The target was a universal stress protein from Chlorobiaceae.

Target sequence: MFKITTILCPVDFSDASLMAIKYAREFAAATGASIFLLHIVEPVPMPPVDTSLNYVEIEEVLEKAAEKDLNALKNSLLSEGVKVDGTMETGKAADIILEKASKLNANFIIMGSHGRKGLNRLIMGSVADAVIRRSDCPVLIVKSGEKEFIDGK

Starting binder sequence: MEFFLYFKDEDGEDYVMVYNIGTNTLEIEFYDLETEELLFELEITVEDGEVSITLTIKDEEAIELFKEKATELANLIVRILFKRLMKEIQ

Modelled complex:
Amino acid sequence: MFKITTILCPVDFSDASLMAIKYAREFAAATGASIFLLHIVEPVPMPPVDTSLNYVEIEEVLEKAAEKDLNALKNSLLSEGVKVDGTMETGKAADIILEKASKLNANFIIMGSHGRKGLNRLIMGSVADAVIRRSDCPVLIVKSGEKEFIDGK
Amino acid sequence: MEFFLYFKDEDGEDYVMVYNIGTNTLEIEFYDLETEELLFELEITVEDGEVSITLTIKDEEAIELFKEKATELANLIVRILFKRLMKEIQ
Repeated sequence: MFKITTILCPVDFSDASLMAIKYAREFAAATGASIFLLHIVEPVPMPPVDTSLNYVEIEEVLEKAAEKDLNALKNSLLSEGVKVDGTMETGKAADIILEKASKLNANFIIMGSHGRKGLNRLIMGSVADAVIRRSDCPVLIVKSGEKEFIDGK
Repeated sequence: MEFFLYFKDEDGEDYVMVYNIGTNTLEIEFYDLETEELLFELEITVEDGEVSITLTIKDEEAIELFKEKATELANLIVRILFKRLMKEIQ
């Protein structure tokens, strides 16, 4: 019998990823599973050397801001009684997601995406598509955001 | 709101369950991901406190395939979404 123990949730702090995490909370509450938050920082392209005097300082500021946002999200989930941990990693998102899923023995991945109606709604962003194709565990894609704007009218 | 559950069977074949929840309906579509063929569709509607369930089978083999390929995870998603749908009538 398959049992959900660890849910891996990639987060980029977009509305889509935050909506996915709202549902990950629901699944964690229903199953007792823990949530692992994974924020992936894309490498900043190296500018020409003659114009890149503050590159290291800029990268450090961006990393500090991301760490702060990740900690705030983790604390919010902890305050709601969810077992949660999280980390930041730099690299190609799909590779990092799949690597982390393997290391954690995660048995469910929940992530956000944007899509279209009909069969074309199965077309995802490049990261989600790569994760879906390569993942050994089930992947739940949560698509919303735009419907919530419409519902408000 | 839409949810796409991607999973593989024990033979490595890819499937997707598509869940679409609205104000009074939950639609569930089961697809073979490779062929993009809709295998079955389930619709749960709540009107005036009454629940209606409609199952549309596109292929007789789809029932057996669903029974064999439906996971505890797929059923859990139905229960969570159905609970949200029933909340709308209270």

All structures and binding effects described here were predicted by computation, and none was measured in an experiment.

## Round 1: I77Q and I80A

Both mutations lay in the binder's second helix, where I77 rested against target F27 and L140, and I80 against target E26 and F27. The pair was predicted to destabilize the complex severely, so the starting design remained the parent, the best design so far.

No reliable binding arrangement emerged. Glutamine is polar and alanine is very short, so together they probably left the target's F27 ring without enough hydrophobic cover, though their separate effects were unknown.

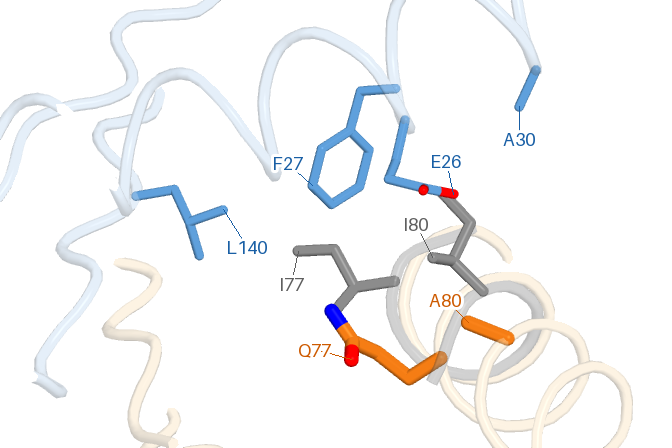
I77Q and I80A are overlaid on the parent's pose near target E26, F27, A30 and L140, with old side chains gray, new ones orange and target residues blue. Each close-up shows one of several predicted models, with close polar atoms joined by dashes; a bond that most other predictions lack is treated as absent in the text.

## Round 2: E2L and E36D

Binder E2, in the first strand, made a backbone hydrogen bond and a salt bridge with target K143. Binder E36, in the fourth strand, had no lasting target contact. Predicted stability was essentially unchanged, and the parent was kept.

L2 retained the backbone bond and lay against target K143, while D36 only grazed target L122. Backbone pairing needs no particular side chain, and the new packing may have offset the lost salt bridge.

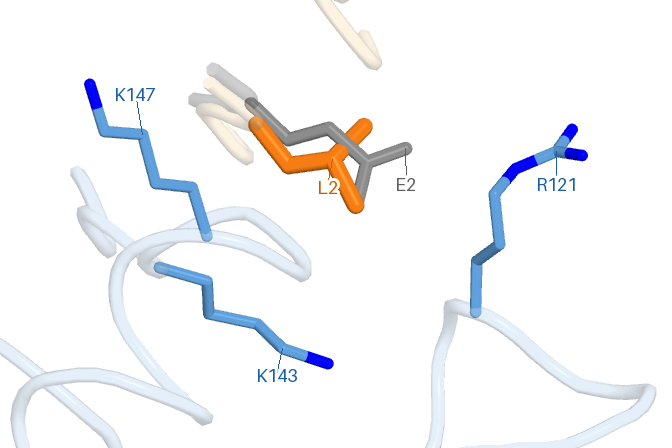
E2L is shown with target R121, K143 and K147.

## Round 3: L5D and I80Q

Binder L5, in the first strand, touched target L140, while helix residue I80 met target E26 and F27. A large destabilization of the complex was predicted, and both mutations were dropped.

The variant could not be placed with confidence. Burying aspartate's charge beside a leucine is costly, and glutamine is a poor substitute for a hydrophobic side chain, so either or both could have been responsible.

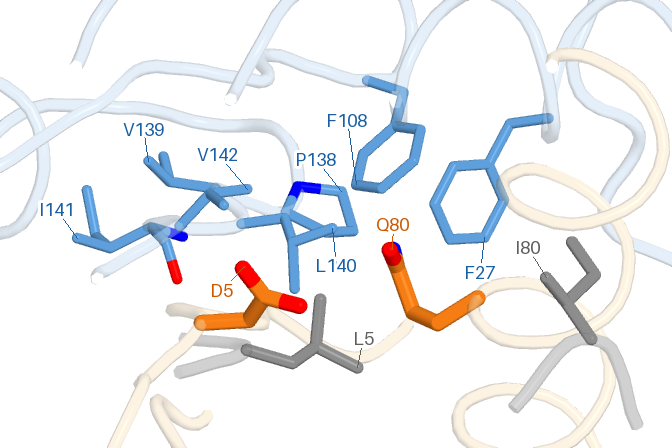
L5D and I80Q are overlaid on the parent's pose beside target F27, F108 and P138 through V142.

## Round 4: L76Y

Binder L76 leaned on target F27 from the second helix. Tyrosine was predicted to leave the complex about as stable as before and was not adopted.

Y76 kept target F27 and also reached A30 and T31. Elsewhere, binder E72 gained a hydrogen bond to the backbone of target F2, while binder F4 lost its packing against target I141. The site apparently had room for a ring, but the gains and losses may have cancelled.

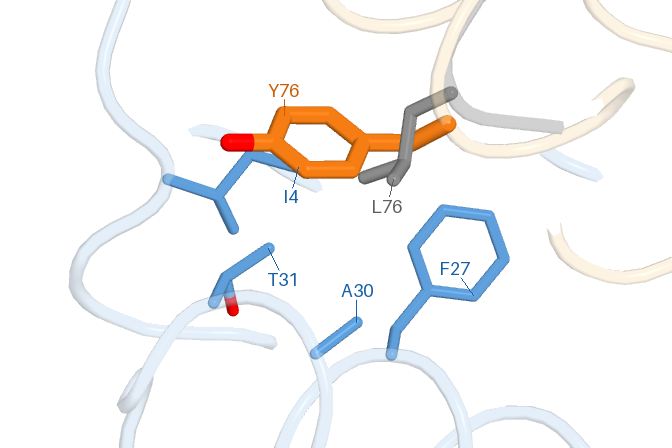
L76Y is shown with target I4, F27, A30 and T31.

## Round 5: E29D and I80V

Binder E29, in the third strand, had no consistent partner on the target, whereas I80 touched target E26 and F27. Shortening both was predicted neither to stabilize nor to destabilize the complex appreciably, so the parent stood.

D29 formed a salt bridge with target R121, and V80 kept target F27 but lost E26. Binder E72 and L76 picked up target F2 and T31, respectively, while binder R84 came near the like charge of target R25. These changes plausibly balanced, and position 80 seemed to tolerate a somewhat smaller hydrophobic residue.

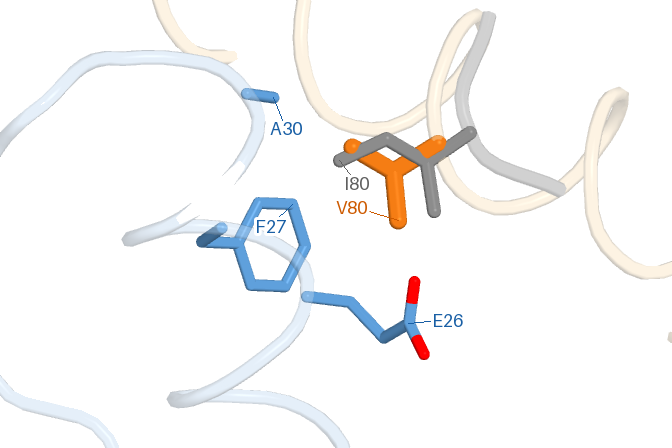
I80V is shown with target E26, F27 and A30.

## Round 6: M1F and L5W

In the binder's first strand, M1 lay against target M19 and Y23, and L5 against target L140. The aromatic replacements were predicted to destabilize the complex greatly, and neither was kept.

There was no trustworthy pose from which to read contacts. Tryptophan may have been too bulky for the space beside target L140, but phenylalanine at position 1 could also have contributed.

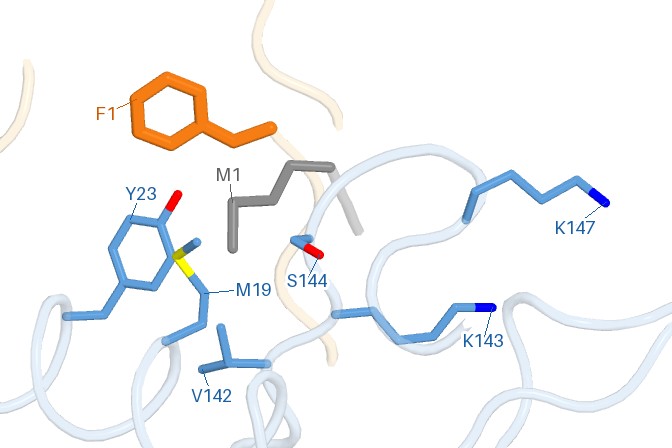
M1F is shown with target M19, Y23, V142 and K143 among its neighbors.

## Round 7: L76M and L81Q

Along the binder's second helix, L76 contacted target F27, and L81 only brushed target Y23. This combination was predicted to destabilize the complex and was set aside.

M76 reached target I4, F27 and T31. Q81 lay against target Y23 and hydrogen-bonded to it, and binder I80 also gained contact with that ring. These added contacts did not explain the result. One possibility was that stripping water from glutamine cost more than its hydrogen bond repaid.

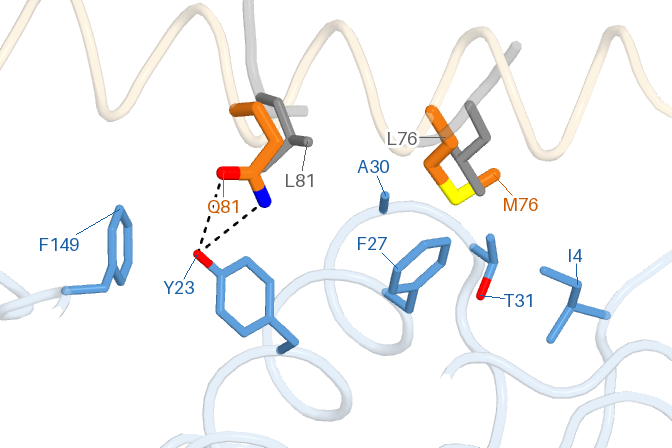
L76M and L81Q are shown with target I4, Y23, F27, A30, T31 and F149.

## Round 8: F4Y and L81E

Binder F4, in the first strand, nestled against target M124, I141 and K143 and paired its backbone with I141. Binder L81 made only glancing contact with target Y23. The prediction was a destabilized complex, leaving the parent in place.

Y4 kept the backbone bond and target K143 but no longer packed against M124 or I141. E81 touched and hydrogen-bonded to target Y23, while binder R84 lost contact with it. The tyrosine hydroxyl may have suited the hydrophobic site poorly, or a polar residue at 81 may again have been costly. Neither was tested alone.

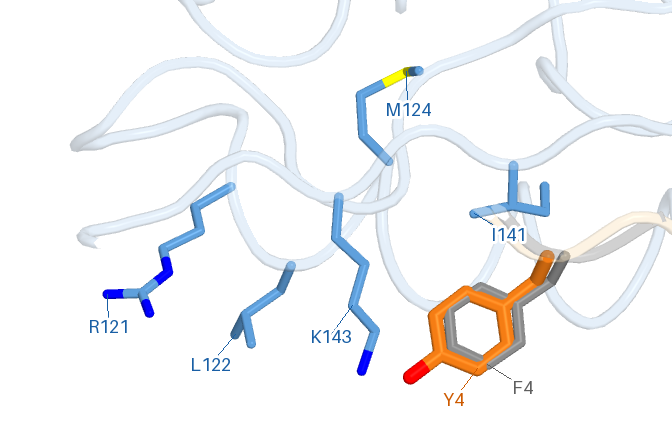
F4Y is shown with target R121, L122, M124, I141 and K143.

## Round 9: I77L

Binder I77 sat in the second helix against target F27 and L140. Leucine was predicted to stabilize the complex, and this variant became the parent.

L77 kept target F27, though not L140 in this model. Binder L5 gained target F108 and binder I80 gained target Y23, while binder F4 and R84 lost their packing against target I141 and Y23, respectively. Leucine is as large as isoleucine but branches farther from the backbone and generally favors helices more. It may have let the helix settle better while preserving the hydrophobic character that glutamine removed in round 1.

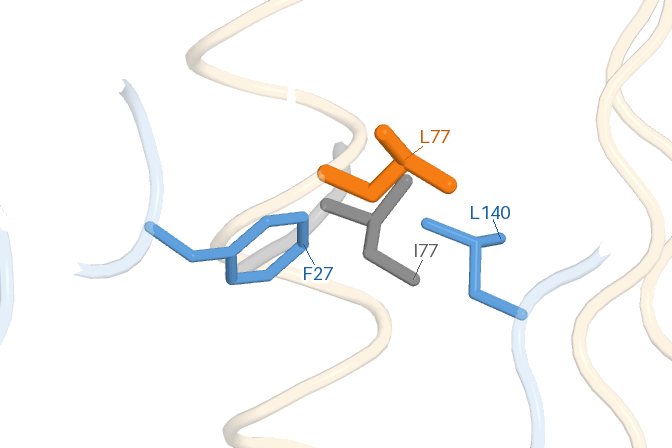
I77L is shown with target F27 and L140.

## Round 10: Y6F and E88K

Binder Y6, in the first strand, touched target I132 and I141 and shared a backbone hydrogen bond with V139. Binder E88, late in the second helix, made no persistent contact. The mutations had little net effect on predicted stability, and the parent did not change.

F6 preserved the tyrosine's contacts and added target M124, while K88 just skimmed target D151. The ring, rather than its hydroxyl, appeared to do the work at position 6.

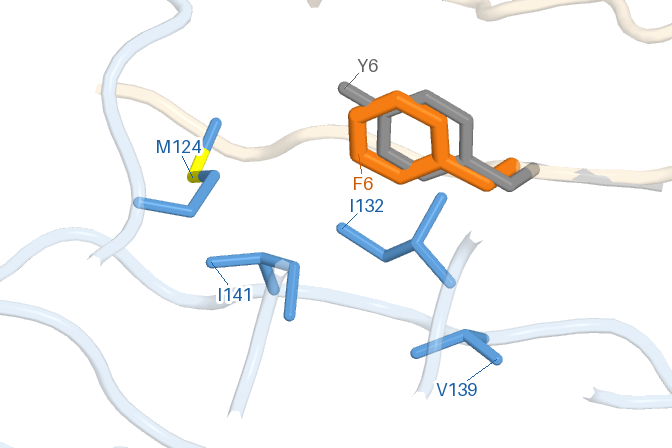
Y6F is shown with target M124, I132, V139 and I141.

## Round 11: Y6F and M17Y

Binder Y6, still against target I132 and I141 and paired with V139, was now mutated alongside M17, a second-strand residue with no regular target contact. Together the mutations were predicted to stabilize the complex, and both joined I77L in the parent.

F6 again added target M124, and Y17 found no steady partner. Comparison with round 10 hinted at a role for Y17, perhaps within the binder's own fold, but E88K could instead have masked a benefit of Y6F there. The contacts did not settle the question.

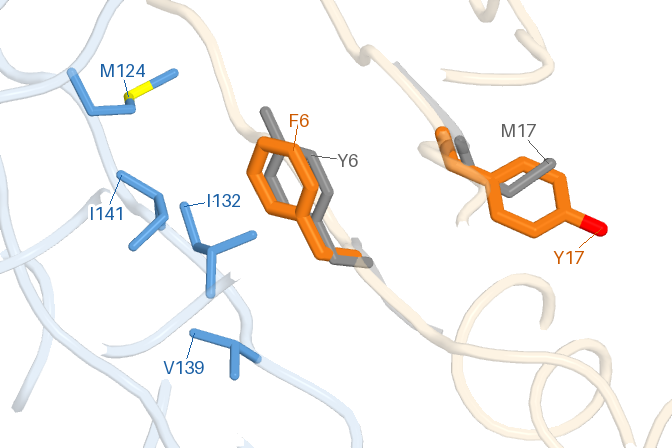
The Y6F and M17Y variant is shown near target M124, I132, V139 and I141.

## Round 12: L73I and I89N

Binder L73, in the second helix, occupied a hydrophobic patch formed by target F2, I4, F27, F108 and P138. Binder I89, at the end of that helix, had no sustained target contact. Stabilization of the complex was predicted, so both mutations were carried forward.

I73 touched the same residues, and N89 stayed off the interface. Binder M1 gained contact with target Y23, while binder Y31 lost a hydrogen bond to target R121. Isoleucine might have fitted the patch more snugly, or asparagine might have suited an exposed helix end, but neither could be credited alone.

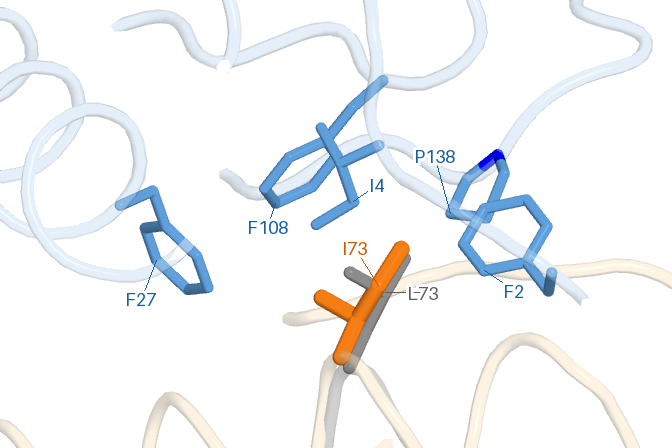
L73I is shown with target F2, I4, F27, F108 and P138.

## Round 13: F3L and I63A

Binder F3, in the first strand, pressed against target Y23 and V142, while I63, in the binder's first helix, had no stable target contact. These mutations were predicted to destabilize the complex and were discarded.

L3 kept the same partners. Target Y23 lost binder I80 and gained L77, and binder Y31 recovered its hydrogen bond to target R121. Leucine may have filled the space less well than an aromatic ring, or alanine may have loosened the binder's internal packing.

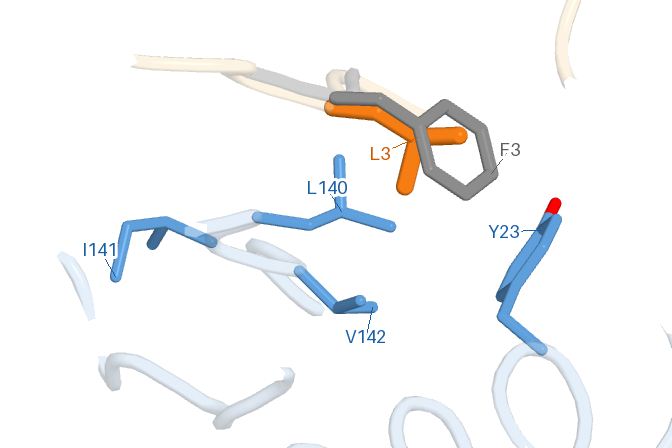
F3L is shown with target Y23, L140, I141 and V142.

## Round 14: N75K

Binder N75 lay in the second helix without engaging the target consistently. With lysine there, the complex was predicted to be about equally stable, and the parent was retained.

K75 formed no lasting contact either, which probably explained why the added charge mattered so little.

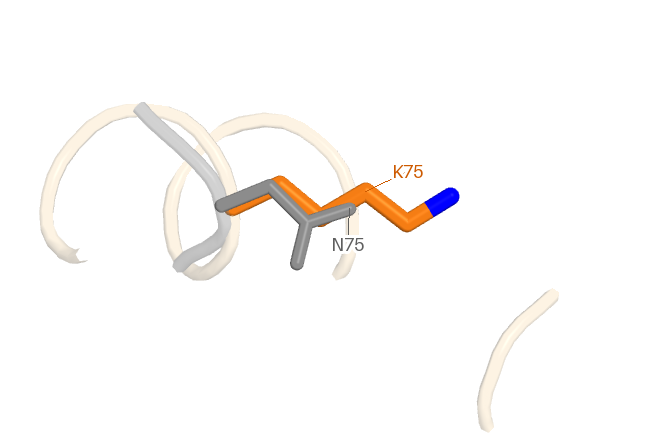
N75K is shown with no target residue near enough to draw.

## Round 15: E13I

Binder E13, in the second strand, had no enduring contact with the target. Isoleucine was predicted to destabilize the complex sharply and was rejected.

I13 settled against target I132 and R133, and the pose shifted. Binder E2 lost its backbone pairing with target K143, and binder M1 and F3 lost target M19 and V142, respectively. Instead, binder E2 made a backbone hydrogen bond to target Y23, F3 met target L140, and K8 bonded to the backbone of target S135. The new hydrophobic contact may have drawn the first strand out of its favored alignment.

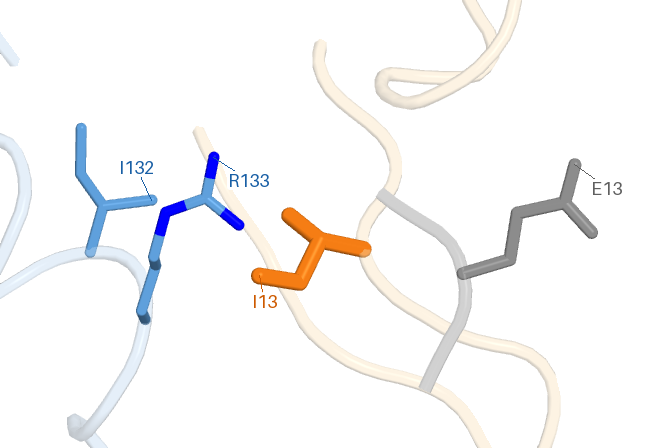
E13I is shown near target I132 and R133, with the parent overlaid on the new pose.

## The final design

The best design came from round 12 and carried Y6F, M17Y, L73I, I77L and I89N. Together these were predicted to stabilize the complex greatly relative to the start, with a confidently modelled interface.

Final binder sequence: MEFFLFFKDEDGEDYVYVYNIGTNTLEIEFYDLETEELLFELEITVEDGEVSITLTIKDEEAIELFKEKATEIANLLVRILFKRLMKENQ

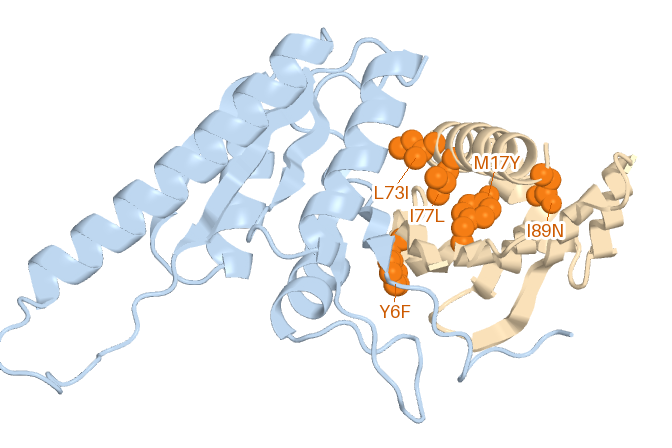
The whole final complex is shown with the target pale blue, the binder pale orange and side chains that differ from the start as orange spheres.

## What this target wants

The predictions favored a first strand whose backbone at positions 2, 4 and 6 paired with target K143, I141 and V139. Its side chains were largely hydrophobic: M1 and F3 by target Y23, F4 by target L122 and M124, a medium-sized L5 by target F108 and L140, and an aromatic ring at 6 by target I132 and I141. Position 2 accepted glutamate or leucine.

They also favored a hydrophobic helix face around target F27, built from binder I73, L76, L77 and I80. Leucine at 77 was the only gain isolated to a single mutation, while tyrosine at 76 and valine at 80 were tolerated. Binder E2 and E29 formed salt bridges with target R121 in the final model, but no round showed a clear benefit from such pairing.

The predictions argued against polar residues at binder positions 5, 77, 80 and 81, alanine at 80, bulky rings at 1 and 5, and replacing F3 or F4, although all of that evidence came from paired mutations. The clearest single warning was E13I, whose new hydrophobic contact came with a shifted pose and broken strand pairing.